Q: The target is the sulfurtransferase complex subunit TusB from Halomonas.

Target sequence: MLHILNQRVDANCATNMLRVVAKSDEVVLIEKAVQACLKPEWTGFEQCKGRVYLLQEDLASRGLIDVAKRQTFSIVDMAGFLALSERHEQCVTWY

Starting nanobody, numbered sequentially: DVQLQASGGGSVQAGGSLRLSCVASQNTLDFLFMGWYRQVPGSQRERVALIFDDQLFYAGSVEGRFTISRDNAKNSIYLQMNNLKPEDSAVYYCRALDKNSYWGQGTQVTVSS

Predicted structure:
């Protein structure tokens, strides 16, 4: 399953998402959620290690590209987001 | 719940044209992305053309021949297919994503040589 989060990672929907994320699932952070790159201690990064992606376009609009790159977060552009959505049978957006 | 209804398929000779339509049950601007996939029997669905935040994406095999467009007043997207080839024969599916990923019923396109 692909989980799509568009809220801050301290929101209730992010906590609820982390309760149901399976080991084969991937997480993409869009809109407000890309601000998680400023919170490397967020438990979602450790719980979903190697399976969390940040949308480049939303990082760019918030001036966060360089922060995300320096922290070595996985960044996907719109084409990469589409590819994530295609390799999972189901997509769920948390908002 | 979102409903997508695809139409406009049919049979055409190679070199011909078809226009597919997909009508959504909500405004197309509410979707993060919307577009067209196709499938031949025994294969996975493949991406053909999508609109994502006003950016357009095309498969290399259709670039220059197919054009995706949006009419928000009609809650619709279209796929104009020109210079059709037998390799374009497939079931074409409309897809949209907002809260969930949604698929329309397929419309058959058959291109004869």
């Amino acid at each position: 399953m692909l989980h799509i989060l568009n809220q801050r990672v301290d929101a209730n929907c992010a906590t609820n998402m982390l309760r149901v994320v399976a080991k084969s699932d991937e997480v993409v952070l869009i809109e407000k959620a890309v601000q998680a790159c400023l919170k490397p201690e967020w438990t979602g990064f450790e719980q979903c290690k190697g399976r969390v992606y940040l949308l480049q376009e939303d990082l760019a609009s918030r001036g966060l590209i360089d922060v995300a790159k320096r922290q070595t977060f996985s960044i996907v552009d719109m084409a990469g987001f589409l590819a994530l959505s295609e390799r999972h049978e189901q997509c769920v957006t948390w908002y | 719940d979102v409903q997508l209804q695809a139409s406009g398929g049919g049979s055409v000779q190679a070199g011909g044209s078809l226009r597919l339509s997909c009508v959504a049950s909500q405004n197309t601007l509410d979707f993060l992305f919307m577009g067209w996939y196709r499938q031949v029997p025994g294969s996975q669905r493949e991406r053909v053309a999508l609109i994502f935040d006003d950016q357009l994406f095309y498969a290399g095999s259709v670039e220059g021949r197919f054009t995706i467009s949006r009419d928000n007043a009609k809650n619709s997207i279209y796929l104009q297919m020109n210079n059709l080839k037998p390799e374009d024969s497939a079931v074409y599916y409309c897809r949209a994503l907002d809260k969930n990923s949604y698929w329309g019923q397929g419309t058959q396109v058959t291109v004869s040589s």

A: All structures and binding outcomes here are computed, and none is confirmed by measurement.

Q: Is binding impaired by F52Y/F57N?

A: Yes, it is predicted to be. The binder's Tyr52 keeps target Met78 and Phe81 but trades Leu82 for Leu55, while Asn57 shifts from target Met78 to Leu82. A small polar side chain may cover this hydrophobic patch less well than a ring. The starting design stays.

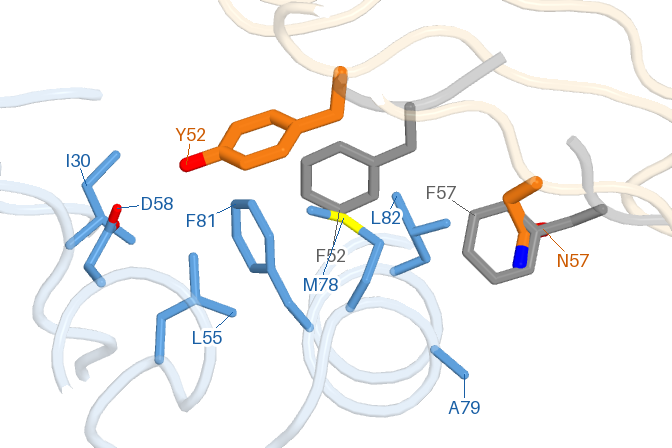
F52Y/F57N near target Met78, Phe81 and Leu82, with old side chains gray, new ones orange and target residues blue. These views use one predicted model apiece and draw its polar contacts as dashes; a bond that most other predictions lack is treated as absent in the text.

Q: Does F33I/N100Q loosen the binder's hold?

A: Yes, the modelled hold is reduced. In CDR1, Ile33 keeps target Phe81 and Leu82 but misses Ser85, which the longer phenylalanine reaches. Gln100 only grazes the target, and the binder's Leu97 and Ser101 lose their packing. Neither change is kept.

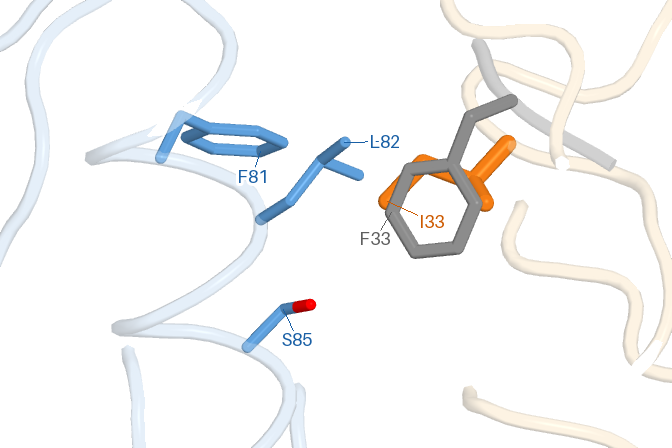
F33I beside target Phe81, Leu82 and Ser85.

Q: What is the expected effect of L97P/S101P?

A: Sharply diminished binding is expected, with no reliable model of the complex. Both original CDR3 residues rest on target Cys91, and Leu97 also on Ile4. Prolines may distort the loop that pairs with this target strand.

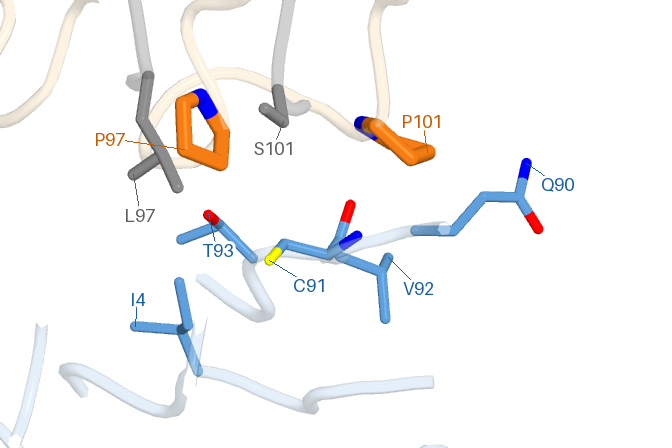
L97P/S101P near target Ile4 and Cys91.

Q: With F52Y/N100I, is the complex more or less stable?

A: More stable, by prediction. Tyr52 keeps target Met78 and Phe81 but leaves Leu82, and Ile100 only brushes the target. The binder's Ser101 gains a backbone hydrogen bond to target Gln90, though CDR3 loses packing, so the contacts don't clearly explain the gain. This becomes the best design so far.

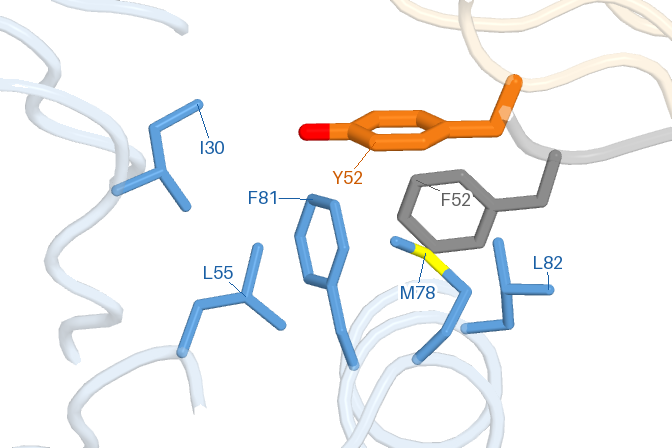
F52Y beside target Met78, Phe81 and Leu82.

Q: Does adding L32I/F57Y make a weaker binder?

A: No, a stronger one is predicted. Ile32 adds target Thr93 to its contacts with Ile30 and Phe81, and Tyr57 moves from target Met78 to Leu82. The bond to target Gln90 goes, but the binder's Tyr52 now meets target Leu55 and hydrogen-bonds to Asp58, suggesting a better-seated CDR2. Both changes carry forward.

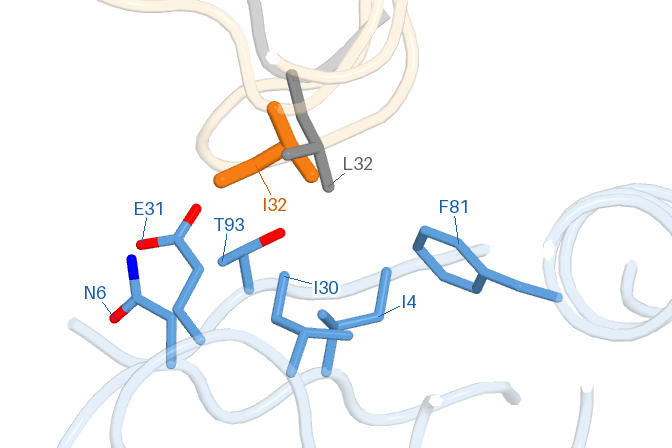
L32I beside target Ile30, Phe81 and Thr93.

Q: Consider R95Y/L97D. Does it raise, lower or preserve binding?

A: It greatly lowers predicted binding, leaving no trustworthy placement. The step removes Arg95, which hydrogen-bonds to the side chain and backbone of target Ser85, and puts a charge where Leu97 meets hydrophobic target Ile4. Either could be costly.

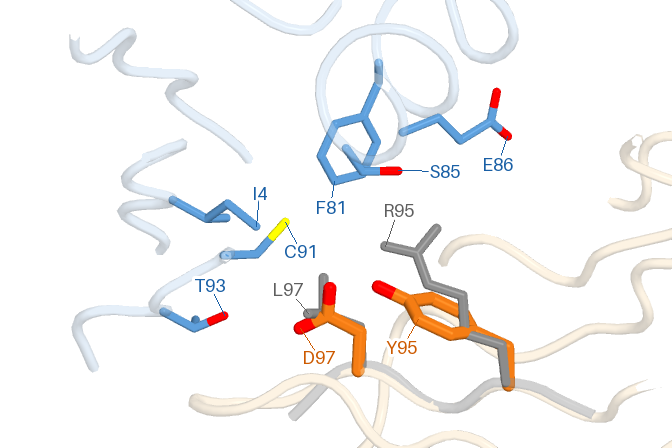
R95Y/L97D laid onto the earlier design's pose, near target Ile4 and Ser85.

Q: Is binding impaired by D53N/S101N?

A: Not at all; it is predicted to improve. Asp53 has no lasting contact, whereas Asn53 hydrogen-bonds to target Glu31, plausibly because an amide can donate where an acid repels. Asn101 only skims the target. Elsewhere, the binder's Tyr57 gains target Met78 and Asp98 bonds to target Tyr95, while Leu97 slips off target Ile4. This is now the best design so far.

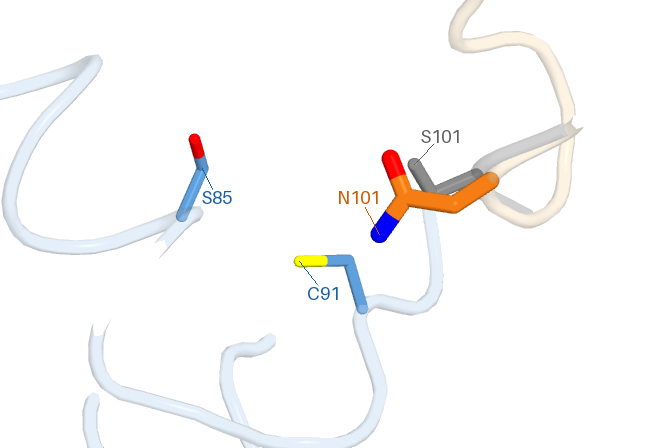
S101N near target Ser85 and Cys91.

Q: Does L50I/I100F reduce the hold on the target?

A: No, the computed hold is about the same. Ile50 sits on target Leu82 as leucine does, and Phe100 settles on target Val92, but the binder's Asn53 loses target Glu31. Gains and losses may cancel, and neither change is kept.

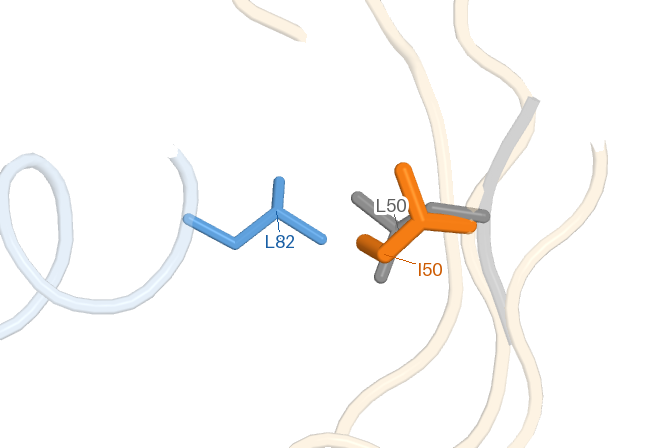
L50I beside target Leu82.

Q: What should F33G/Y52K do to binding?

A: It is expected to diminish it greatly. Gly33 gives up the ring's packing on target Phe81, Leu82 and Ser85. Lys52 forms salt bridges with target Glu31 and Asp58 but leaves Phe81. The charge pairs apparently cannot make up for two lost rings.

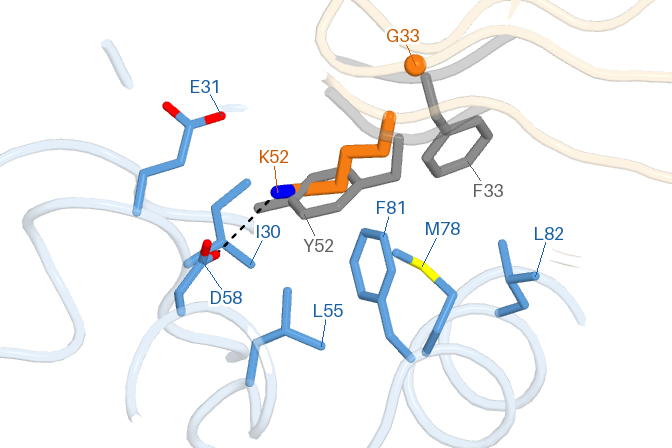
F33G/Y52K near target Glu31, Asp58, Phe81 and Leu82.

Q: Would Y52A/N53V make the complex more or less stable?

A: Much less stable, by prediction. Ala52 retains only target Met78, losing Leu55, Asp58 and Phe81, and Val53 cannot hydrogen-bond to target Glu31. The binder's Ile32 and Leu50 also lose packing, suggesting that the damage spreads.

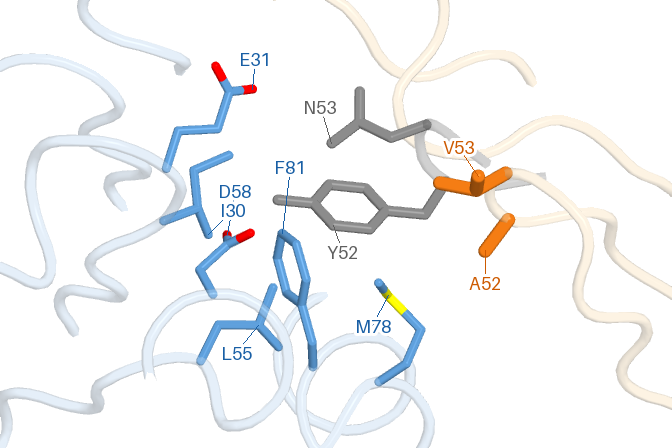
Y52A/N53V near target Glu31, Asp58 and Met78.

Q: Does F33V/K99Y make a weaker binder?

A: Yes, far weaker in the prediction. Val33 falls short of target Ser85, and the binder's Arg95 loses its bond to that serine's backbone. Tyr99 leans on target Tyr95 but lacks the backbone pairing Lys99 makes with target Thr93. Either site could be responsible.

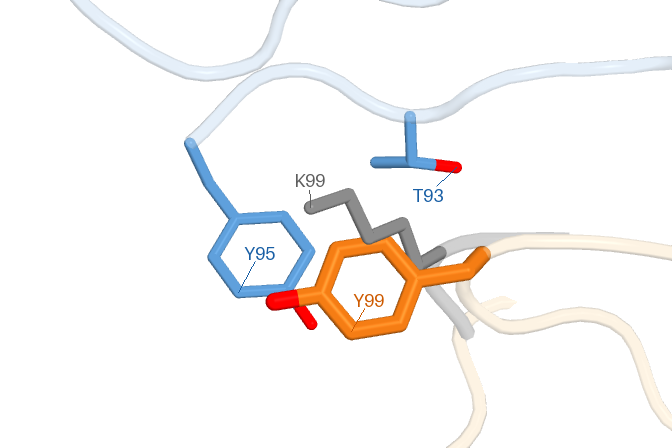
K99Y beside target Thr93 and Tyr95.

Q: Consider L97I/K99I. Is binding raised, lowered or preserved?

A: Predicted binding is sharply lowered. Ile97, like leucine, only grazes the target, and Ile99 keeps the bond to target Thr93 while adding packing on Tyr95. The binder's Tyr57 loses target Leu82, but the contacts hardly explain so large a drop.

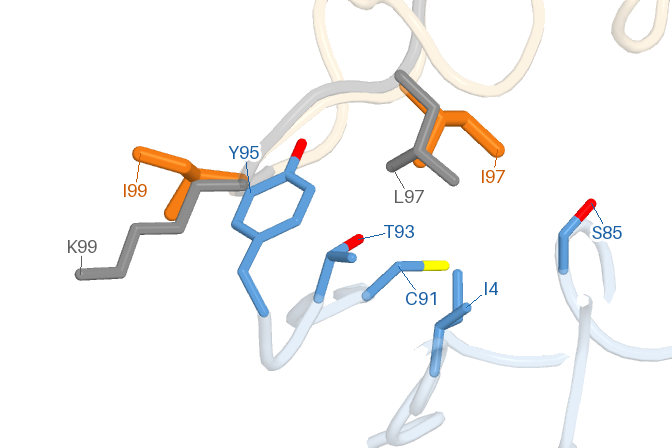
L97I/K99I near target Ile4, Thr93 and Tyr95.

Q: Is binding impaired by F33R/Y52R?

A: Yes, severely in the prediction, and no dependable complex emerges. Two charged side chains replace the rings covering target Met78, Phe81 and Leu82, probably a poor match for this hydrophobic surface despite the acids nearby.

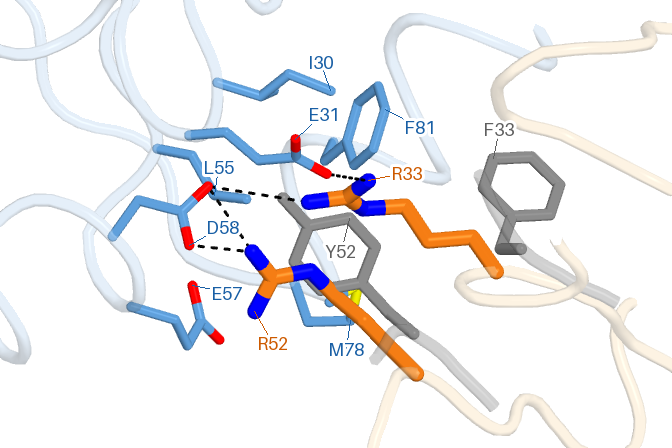
F33R/Y52R near target Asp58, Met78 and Phe81.

Q: Does N53Y/Y57W weaken the hold?

A: Yes, the modelled hold is reduced. Tyr53 still hydrogen-bonds to target Glu31 and also packs against it. Trp57, however, only skims target Met78 and Ala79, where tyrosine lies on Met78 and Leu82. The larger ring may fit poorly.

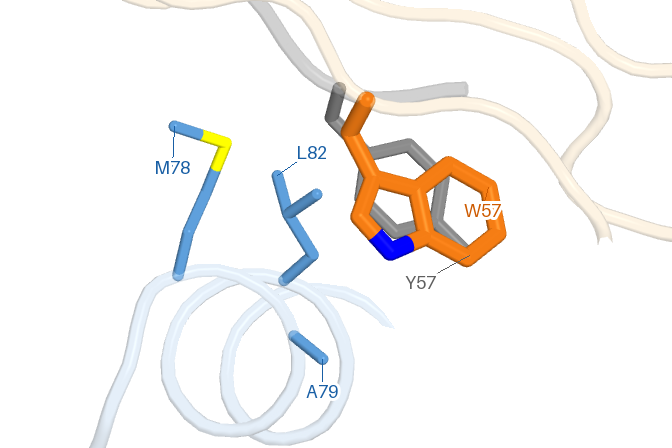
Y57W near target Met78, Ala79 and Leu82.

Q: What is the expected effect of F33I/N101S?

A: Binding is expected to fall steeply. Ile33 again misses target Ser85, and Ser101 loses asparagine's light touch on it. Both steps with Ile33 fare worse, which points to the missing ring, though neither isolates it.

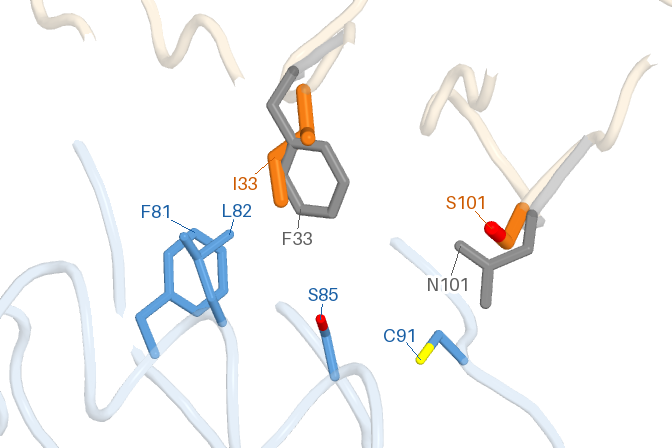
F33I/N101S near target Phe81, Ser85 and Cys91.

Q: With L50F/D98M, is the complex more or less stable?

A: About equally stable, as computed. Phe50 still covers target Leu82. Met98 loses the hydrogen bond to target Tyr95 but keeps the one to Thr93, which comes from its backbone and may matter more. The best design so far stands.

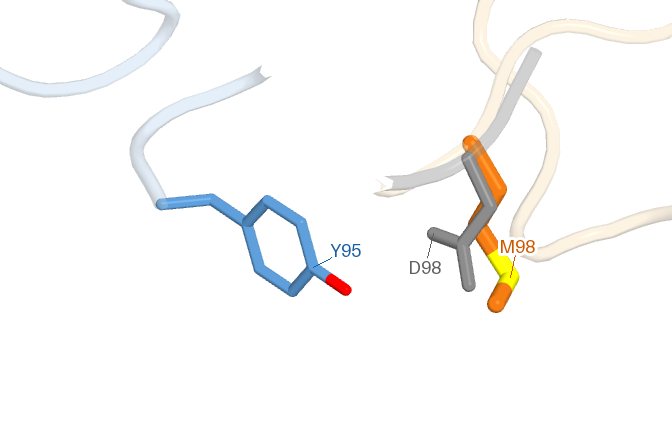
D98M beside target Tyr95.

Q: Does Y52F/K99R make a weaker binder?

A: Yes, a much weaker one is predicted. Lacking the hydroxyl, Phe52 loses target Asp58 and shifts from Leu55 to Leu82, and the binder's Asn53 loses target Glu31. Arg99 keeps target Thr93 and adds a bond to Tyr95. That suggests the hydroxyl matters, although Arg99 may share the blame.

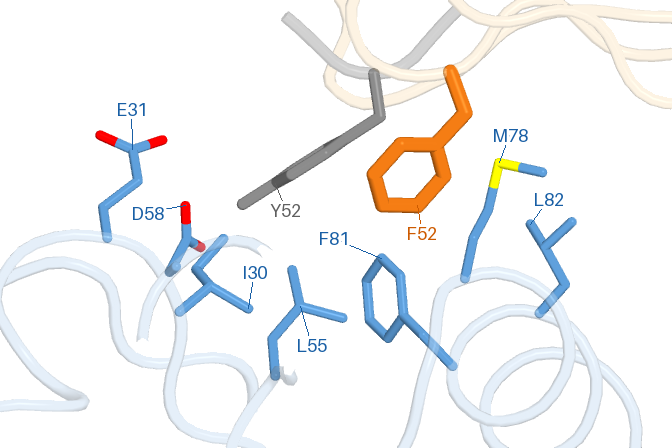
Y52F near target Leu55, Asp58 and Leu82.

Q: Consider N53G/Y57R. Does it raise, lower or preserve binding?

A: It greatly lowers predicted binding. Gly53 forfeits the bond to target Glu31. Arg57 keeps target Met78 and forms a salt bridge with Glu57, but leaves Leu82. Again, a new charge pair seems insufficient to offset the losses.

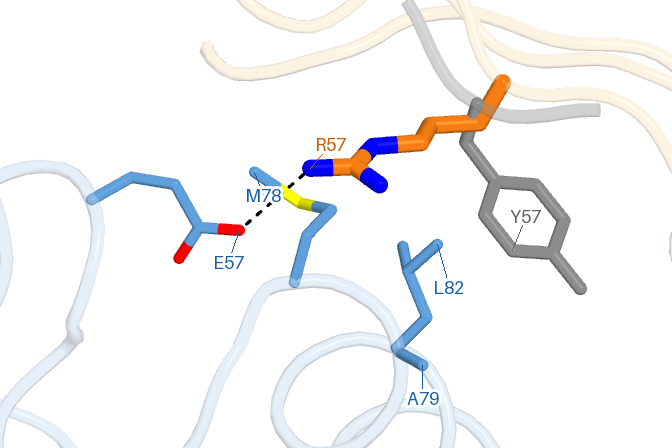
Y57R near target Glu57, Met78 and Leu82.

Q: Is binding impaired by F33N/K99Q?

A: Yes, heavily by prediction, with no credible bound arrangement. Asn33 puts a small polar group where a ring covers target Phe81 and Leu82, a likely cost. Gln99 could in principle keep lysine's backbone bond to target Thr93, so its role is unclear.

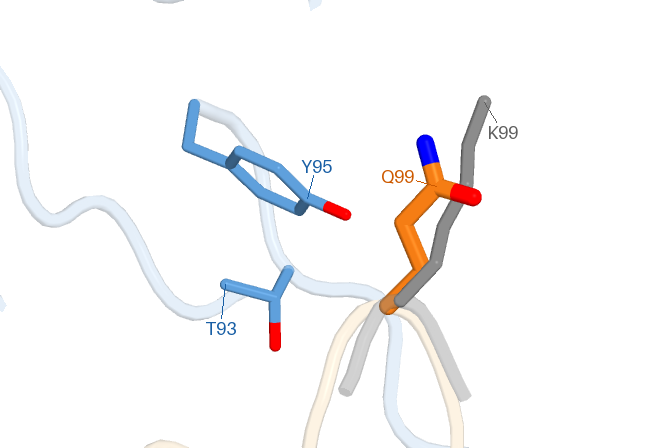
K99Q near target Thr93 and Tyr95.

Q: Which design is best overall?

A: The one from the D53N/S101N step, carrying L32I/F52Y/D53N/F57Y/N100I/S101N. It is predicted to bind far better than the start, with a confidently modelled interface.

Final sequence: DVQLQASGGGSVQAGGSLRLSCVASQNTLDFIFMGWYRQVPGSQRERVALIYNDQLYYAGSVEGRFTISRDNAKNSIYLQMNNLKPEDSAVYYCRALDKINYWGQGTQVTVSS

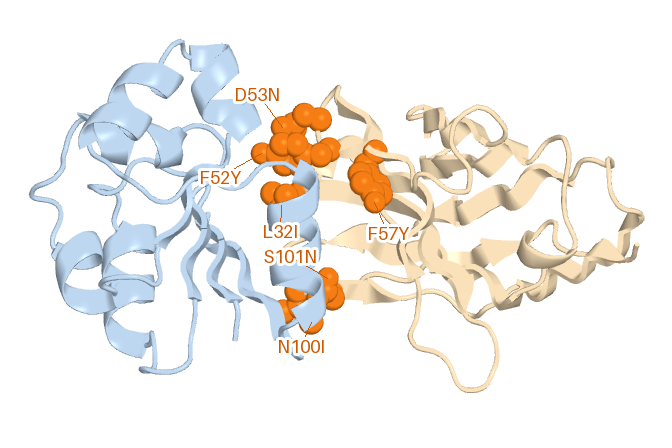
The final complex, with the target pale blue, the binder pale orange and side chains that differ from the start as orange spheres.

Q: What does this target want from a binder?

A: The predictions favor aromatic cover for the target's helical patch of Met78, Phe81 and Leu82, supplied by the binder's Phe33, Tyr52 and Tyr57. Binder position 50 accepts several hydrophobic side chains, and Ile32 packs on target Ile30 and Thr93.

Around that core, they favor hydrogen bonds from Tyr52 to target Asp58, Asn53 to target Glu31, and Arg95 to target Ser85. The framework's Tyr37 and Arg47 hold target Glu86, though neither is varied. In CDR3, the backbones of residues 98 and 99 bond to target Thr93.

The predictions disfavor small or charged replacements for the three rings, tryptophan at 57, prolines in CDR3, and replacing Leu97 or Lys99. Since changes always come in pairs, each single-position preference remains an inference.